Researcher: The site on this target, hydrogenase expression/formation protein, mixes charged side chains with nonpolar ones. A binder has to cover the greasy surface without paying too much for taking water away from the charges. Ours is a two-helix minibinder.

The target sequence is: MSKAIKRLTNDLGYPLLDAASYDDFASAKGERVVFLTGDPVKNLETDDVAAILPELVQAFQYRFKPAVVDRAIEQSLRERYDVWPTPSLLFLRDGALIGAVPKVREWPDYLSEIKSILDRPQPATAQ

The starting binder is: VSREDVERAIRALEDVVELYGEIIMLYARHLRDAVRYSSSVEDVREAHRLLVERVRLHGAIILFHVEHIARLIAQL

Predicted complex (target, then binder):
């Protein structure tokens, strides 16, 4: 793992989700963000997203709980949610995907896109 | 607001500047490599565009921390 990703898991205490722990985290009540890192050796953008993720959590006043996805389950989650770019931030509410922010954004775009995702109403069929 | 609150905010700024500086240096190295080794001027331009975009992103966050400190100082 890169220095920026290790800061998330080792210093900031973000869970590193594997096959055994993913479903419990993702299905919990409330909003969550799961970070699909991609390969940090091949992808310079991975470290940008890793560096700014804690700032996003703080900017939204800890409304959503963050975690990092283990690379071993990354492909299965990309298939499950039909979100293919990496790095990506996947936003979940009560176990369901409510939106994704792929790749790197400018700071104002992060704020507006995430606000839009969080403002989505519950679908009637999700009662 | 206490002086301890301001010191904590300064520490947070120092931490993000250190990390973001390291990331920006990777993009600067990427641009240097393009200048030295690429036969394509388009590769040089793209490497520079990426550096500008990343400095803008990380710089915006640094400025947010600086402004937060200014607001705390105003409340001492």
């Amino acid at each position: 793992m890169s220095k920026a990703i290790k800061r998330l898991t080792n210093d900031l205490g973000y869970p590193l989700l594997d096959a055994a722990s993913y479903d419990d985290f993702a299905s919990a009540k409330g909003e969550r963000v799961v970070f699909l890192t991609g390969d940090p050796v091949k992808n310079l953008e991975t470290d940008d997203v890793a560096a700014i993720l804690p700032e996003l959590v703080q900017a939204f006043q800890y409304r959503f709980k963050p975690a990092v996805v283990d690379r071993a389950i990354e492909q299965s989650l990309r298939e499950r949610y039909d979100v293919w770019p990496t790095p990506s931030l996947l936003f979940l509410r009560d176990g369901a995907l409510i939106g994704a922010v792929p790749k790197v954004r400018e700071w104002p775009d992060y704020l507006s896109e995430i606000k839009s995702i969080l403002d989505r109403p519950q679908p009637a069929t999700a009662q | 607001v206490s002086r301890e609150d301001v010191e904590r905010a300064i520490r947070a700024l120092e931490d993000v500047v250190e990390l973001y500086g390291e990331i920006i240096m990777l993009y600067a190295r990427h641009l240097r490599d393009a200048v030295r080794y690429s036969s394509s001027v388009e590769d040089v331009r793209e490497a520079h565009r990426l550096l500008v975009e990343r400095v803008r992103l990380h710089g915006a966050i640094i400025l947010f921390h600086v402004e937060h400190i200014a607001r705390l100082i105003a409340q001492l």

Modeller: Every structure and binding outcome here is computed, with nothing measured.

Researcher: The first step puts histidine in place of binder Tyr27, which lies on helix 1, touches target Leu44 and hydrogen-bonds to Asp48. Does the variant gain or lose predicted affinity?

Modeller: Neither; predicted affinity is conserved, so the start remains the running best. Histidine keeps both interactions, and binder His30 now meets target Leu44. The smaller ring seems able to do the same job.

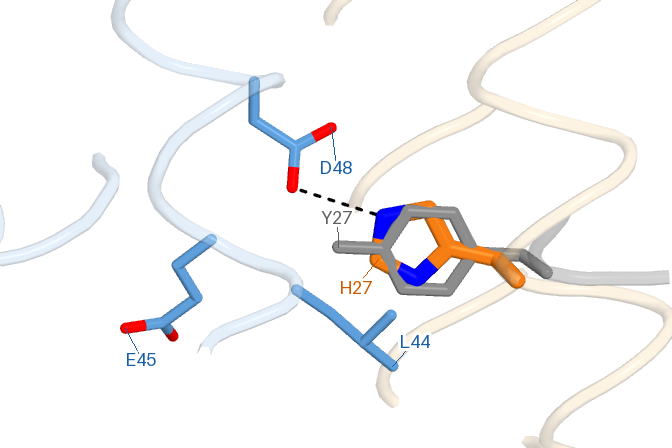
Histidine (orange) in place of Tyr27 (gray), with target Leu44, Glu45 and Asp48 in blue. Only one of the repeated predictions is pictured each time, with dashes for its possible hydrogen bonds; the discussion ignores those that don't recur across predictions.

Researcher: On helix 2, Ile61 rests against target Ile52, Glu55 and Trp107. Is glutamate in its place better, worse or the same for binding?

Modeller: Worse, by prediction. The variant cannot be placed reliably, but a carboxylate probably sits badly between nonpolar side chains and another acid.

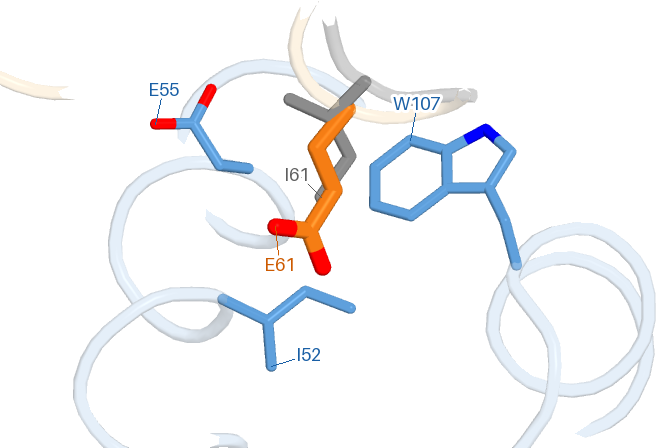
Glutamate in place of Ile61, with target Ile52, Glu55 and Trp107.

Researcher: Leu19, on helix 1, contacts target Arg7 and Ala51. Does phenylalanine in its place make a weaker binder?

Modeller: Yes, a weaker one is predicted. With no trustworthy pose, I can only suggest that the rigid ring fits less well than leucine.

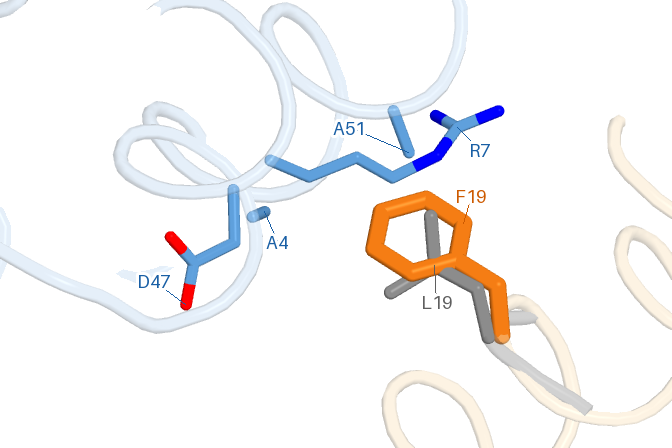
Phenylalanine in place of Leu19, laid onto the earlier design's pose, with target Ala4, Arg7, Asp47 and Ala51.

Researcher: Would tryptophan in place of Leu57, which nestles against target Ile52 and Trp107 from helix 2, hurt binding?

Modeller: Yes, it's predicted to hurt. The new contacts are uncertain, though an indole may simply be too bulky for that space.

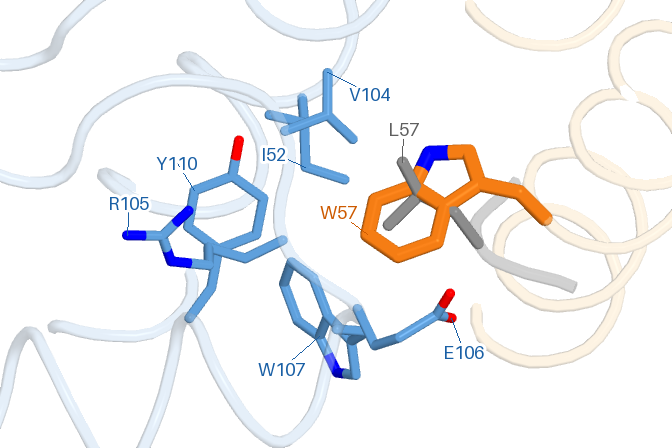
Tryptophan in place of Leu57, with target Ile52, Val104, Trp107 and Tyr110.

Researcher: Arg54, on helix 2, forms salt bridges with target Glu45 and Asp48 and touches Val104. Does aspartate in its place gain or lose modelled affinity?

Modeller: It gains a great deal in the prediction and becomes the running best. Asp54 sits against target Asp48 despite their like charges. Binder Tyr27 gains a hydrogen bond to the target's Glu45 backbone, and binder His30 meets target Leu44. Against that, binder His58 loses its bond to target Asp48, and binder Glu53 nears another acid, target Glu45. Charge pairing cannot explain the gain; perhaps removing a long side chain lets the helices settle better.

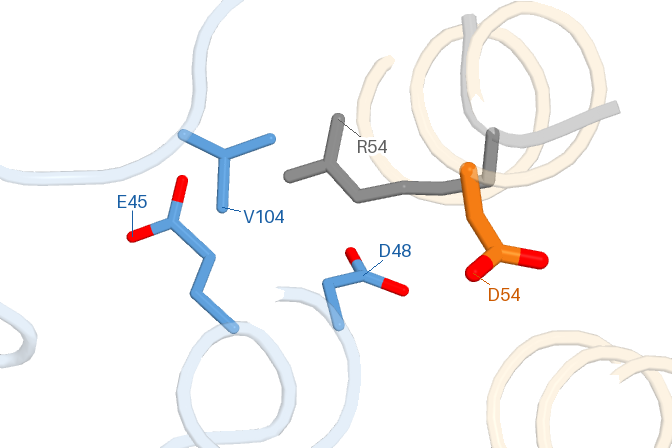
Aspartate in place of Arg54, with target Glu45, Asp48 and Val104.

Researcher: With Asp54 carried forward, is valine in place of Leu19, still against target Arg7 and Ala51, better, worse or the same?

Modeller: It is predicted to be worse. Valine touches Arg7 but loses Ala51. Binder Tyr27 loses its bond to the target's Glu45 backbone, while binder His58 regains its bond to target Asp48. Valine probably lacks the reach.

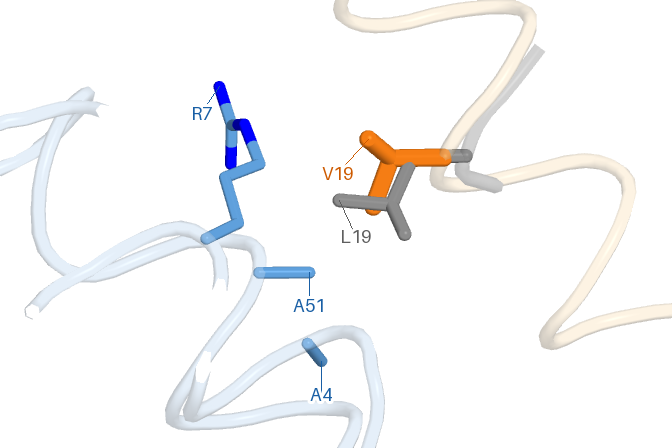
Valine in place of Leu19, with target Ala4, Arg7 and Ala51.

Researcher: Gln75, near the end of helix 2, has no lasting contact with the target. Does glutamate in its place weaken binding?

Modeller: Not weaker, just equivalent in the prediction, so Gln75 stays. Glutamate doesn't engage the target either, which likely explains the indifference.

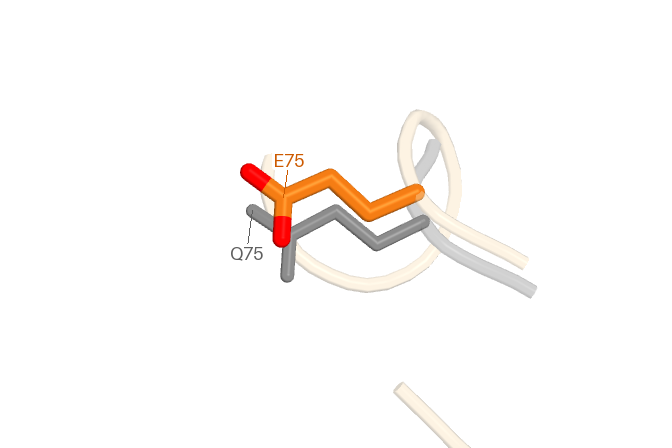
Glutamate in place of Gln75, with no target residue close enough to draw.

Researcher: Would tyrosine in place of Ile23, which leans on target Asp47 from helix 1, hurt how the binder sticks?

Modeller: Yes, it's predicted to hurt badly. Tyrosine meets target Ala4 and Ala51 instead. Binder Leu19 loses target Arg7 and Ala51, and binder Glu22 stops packing against target Lys3. On the other helix, Glu53 approaches target Asp48 and Val104, and Phe64 touches target Ala59. The ring appears to lever part of helix 1 away.

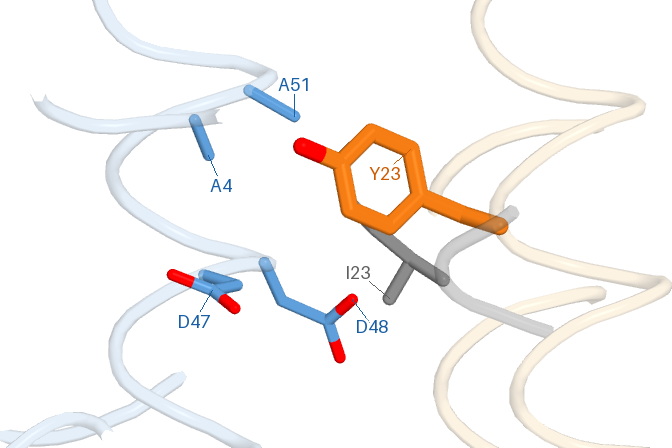
Tyrosine in place of Ile23, with target Ala4, Asp47, Asp48 and Ala51.

Researcher: Take phenylalanine in place of Leu19 again, now with Asp54 present. Leucine contacts target Arg7 and Ala51. Is predicted affinity gained or lost?

Modeller: Predicted affinity is lost. The ring keeps those partners and adds target Ala4, but binder Glu22 no longer lies against target Lys3. Extra bulk may disturb the neighbours more than the added contact repays.

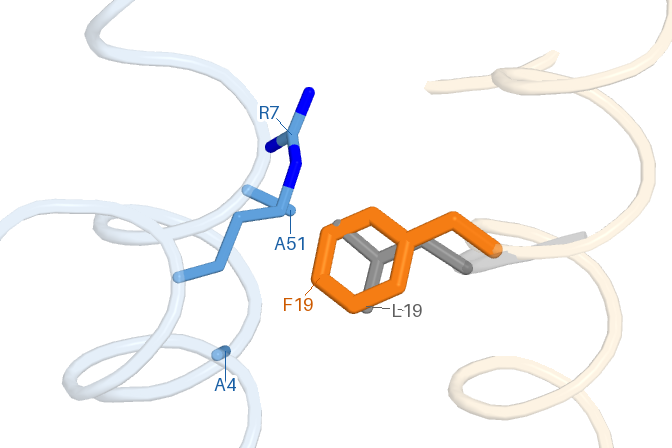
Phenylalanine in place of Leu19, with target Ala4, Arg7 and Ala51.

Researcher: Leu50, on helix 2, only grazes target Glu45. Is phenylalanine in its place better, worse or the same?

Modeller: The same, as computed, and leucine stays. Phenylalanine also just brushes Glu45, so this position probably lies at the rim, with room to spare.

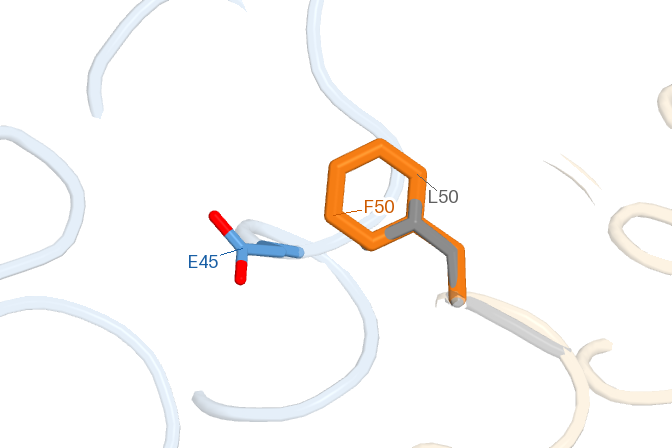
Phenylalanine in place of Leu50, with target Glu45.

Researcher: His65, on helix 2, lies against target Glu55 and hydrogen-bonds to it. Does asparagine in its place make a weaker binder?

Modeller: Yes, far weaker in the prediction. Asparagine keeps the hydrogen bond but loses the packing. That suggests the ring itself matters, although the contacts hardly account for so large a drop.

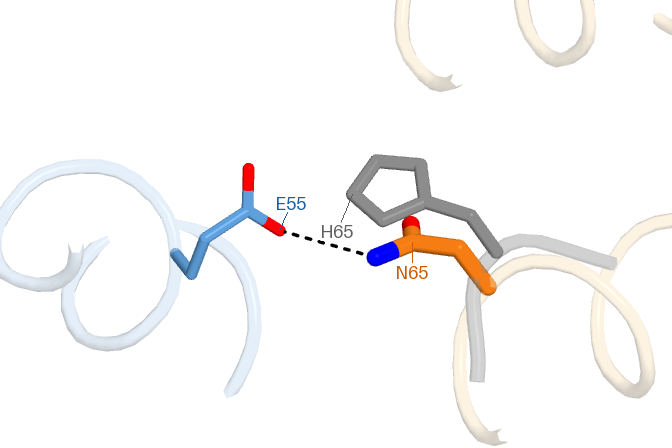
Asparagine in place of His65, with target Glu55.

Researcher: Would lysine in place of Asp54, which sits against the like-charged target Asp48, hurt binding?

Modeller: Yes, it's expected to hurt greatly, and no dependable pose emerges. Lysine and arginine are both long and positive, and both trail aspartate by far. I infer that fitting such a side chain here costs more than the opposite charge returns.

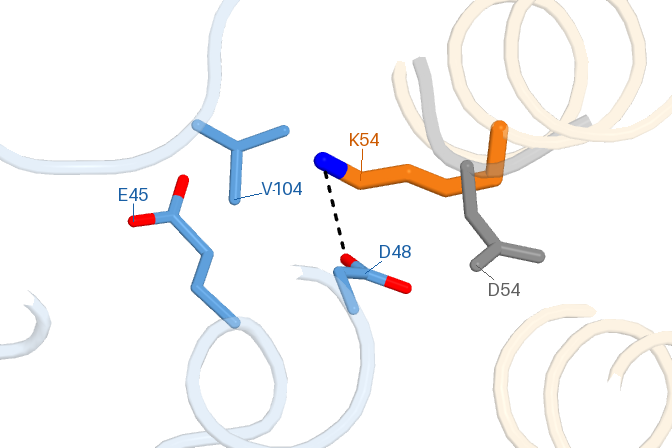
Lysine in place of Asp54, with target Glu45, Asp48 and Val104.

Researcher: This step revisits histidine in place of Tyr27. The tyrosine now touches target Leu44 and Asp48, hydrogen-bonding to Asp48 and the backbone of Leu44 and Glu45. Does computed affinity rise or fall?

Modeller: Computed affinity rises, and His27 joins the running best. It keeps the Leu44 contact and Asp48 bond but gives up the backbone bonds. Binder His58 bonds to the target's Asp48 backbone, and binder Glu53 reaches target Val104, near Asp48. Since this mutation is neutral alongside Arg54, the smaller ring seems to pay off only in the fit that Asp54 allows.

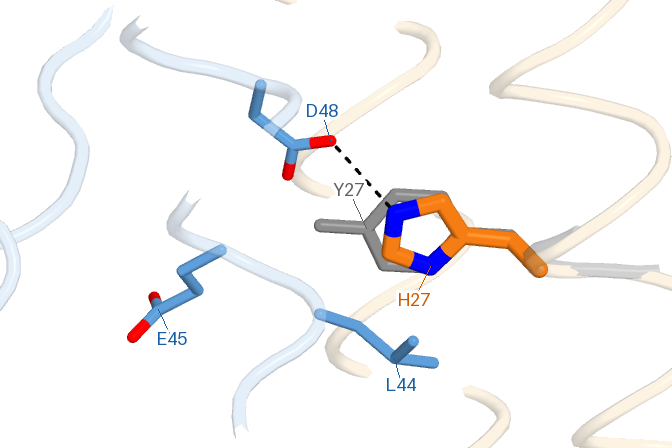
Histidine in place of Tyr27, with target Leu44, Glu45 and Asp48.

Researcher: Is valine in place of Ile61, which contacts target Ile52, Glu55 and Trp107, better, worse or the same as the running best?

Modeller: Better, the prediction says, and it is carried forward. Valine holds Glu55 and Trp107 while letting go of Ile52. The contacts don't explain the gain, though a smaller side chain that stays nonpolar may ease crowding.

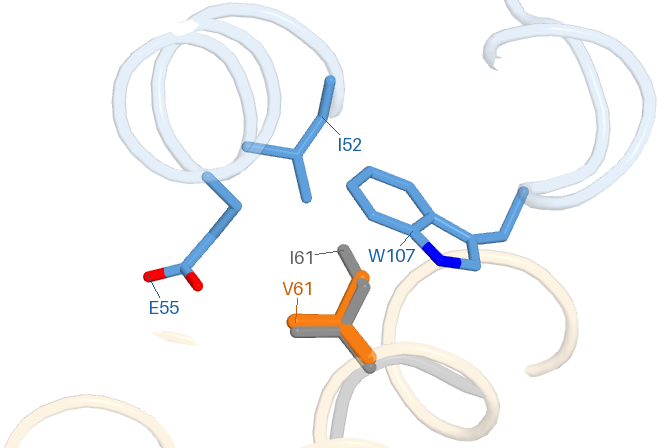
Valine in place of Ile61, with target Ile52, Glu55 and Trp107.

Researcher: Phe64, on helix 2, makes no consistent target contact. Does valine in its place weaken the binder?

Modeller: Not weaker; predicted stronger, in fact, so Val64 enters the running best. It touches target Trp107, and binder Val61 now reaches target Ile52. The compact side chain plausibly lets this stretch of helix lie closer to the nonpolar patch.

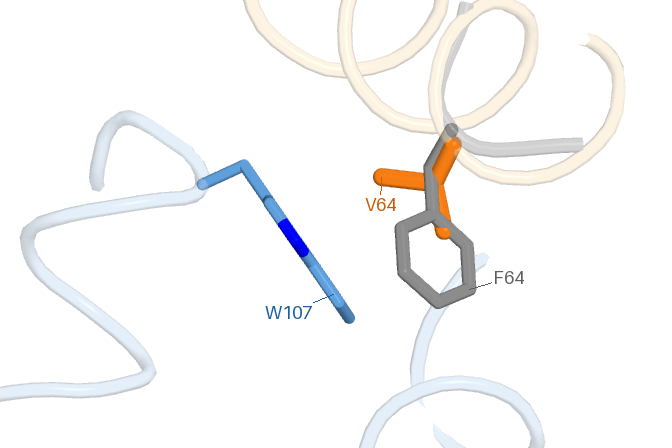
Valine in place of Phe64, with target Trp107.

Researcher: Would proline in place of Leu50, which now rests on target Glu45, hurt binding?

Modeller: Yes, it's predicted to hurt. Proline only skims target Asp48, which binder His27 now packs against. Binder Glu53 leaves target Val104 and Asp48, and binder Val61 loses target Ile52. Proline lacks the backbone hydrogen that a helix uses for bonding, so it may distort helix 2.

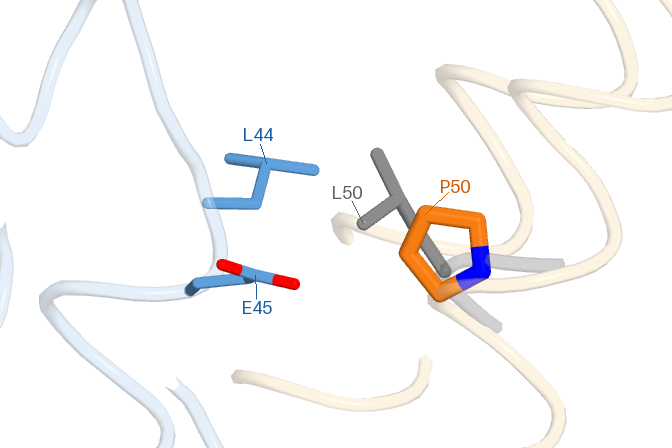
Proline in place of Leu50, with target Leu44 and Glu45.

Researcher: Asp54 still lies against target Asp48. Does serine in its place gain or lose predicted affinity?

Modeller: Neither; predicted affinity holds, and Asp54 stays. Serine hydrogen-bonds to target Asp48, binder His27 packs against that residue, and binder His58 switches from its backbone to its side chain. Binder Val61 loses target Ile52. Shortness, more than negative charge, is probably what position 54 needs.

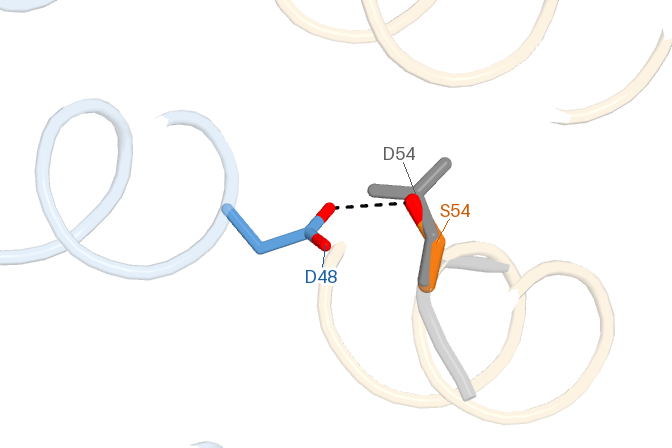
Serine in place of Asp54, with target Asp48.

Researcher: Tyr20, on helix 1, covers target Ala51 and Ile52. Is phenylalanine in its place better, worse or the same?

Modeller: The same in the prediction, so tyrosine remains. Phenylalanine covers the same residues, which suggests the hydroxyl contributes little.

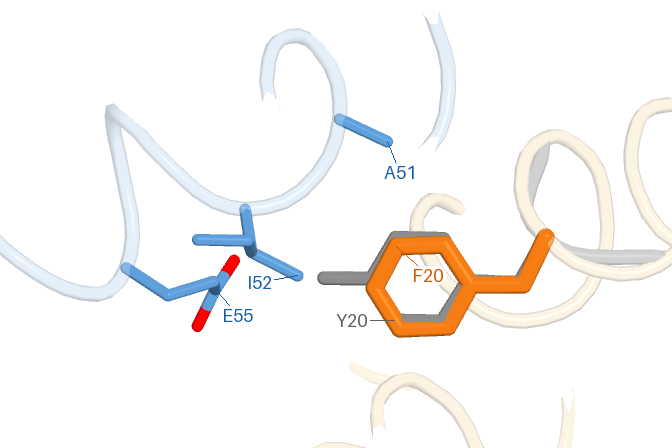
Phenylalanine in place of Tyr20, with target Ala51, Ile52 and Glu55.

Researcher: Does phenylalanine in place of Ile23, still against target Asp47, make a weaker binder?

Modeller: Yes, it is modelled as weaker. The ring keeps Asp47 and adds target Ala4 and Ala51, while binder His27 gains packing against target Asp48. Added contacts don't explain a loss, but both aromatic replacements fare worse than isoleucine, so the space is probably too tight for them.

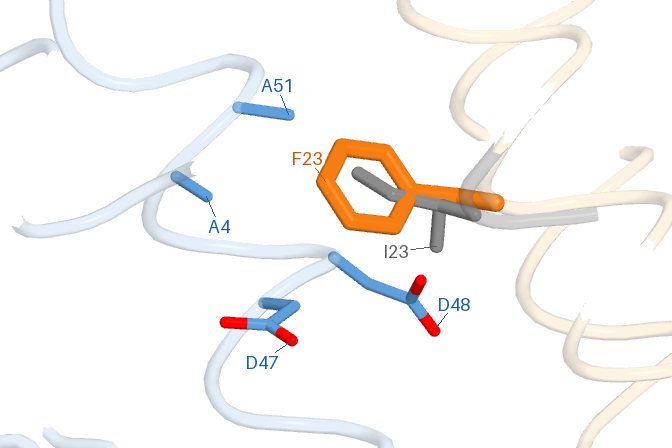
Phenylalanine in place of Ile23, with target Ala4, Asp47, Asp48 and Ala51.

Researcher: Which design ranks best overall?

Modeller: The one with histidine in place of Tyr27, aspartate in place of Arg54, and valine in place of both Ile61 and Phe64. It is predicted to bind far better than the start, and its interface is modelled with confidence.

Its sequence is: VSREDVERAIRALEDVVELYGEIIMLHARHLRDAVRYSSSVEDVREAHRLLVEDVRLHGAVILVHVEHIARLIAQL

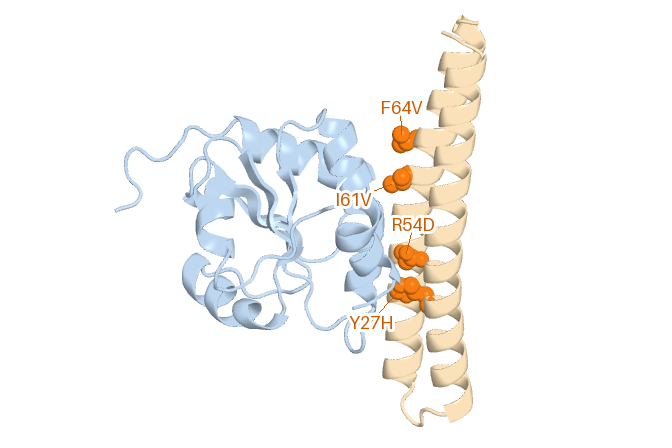
The whole final complex, with the target pale blue, the binder pale orange and the side chains that differ from the start as orange spheres.

Researcher: What does this target want from a binder?

Modeller: The predictions favor modestly sized nonpolar side chains over target Ile52 and Trp107, supplied on helix 2 by Leu57, Ala60, Val61 and Val64. On helix 1 they favor Leu19 against target Arg7 and Ala51, and Ile23 against target Asp47, with either tyrosine or phenylalanine at binder position 20.

Near the target's acids, they favor binder His65 at target Glu55, and a short aspartate or serine at binder position 54 together with His27 at target Asp48. Salt bridges from binder Glu22 to target Lys3 and binder Arg56 to target Glu106 flank the interface, though no step tests them.

They disfavor arginine or lysine at binder position 54, however inviting the nearby acids look, and large rings at 19, 23 and 57. They also count against shortening Leu19 to valine, glutamate at 61, asparagine at 65 and proline at 50. Across these predictions, a side chain that fits seems to matter more than extra contacts or opposite charges.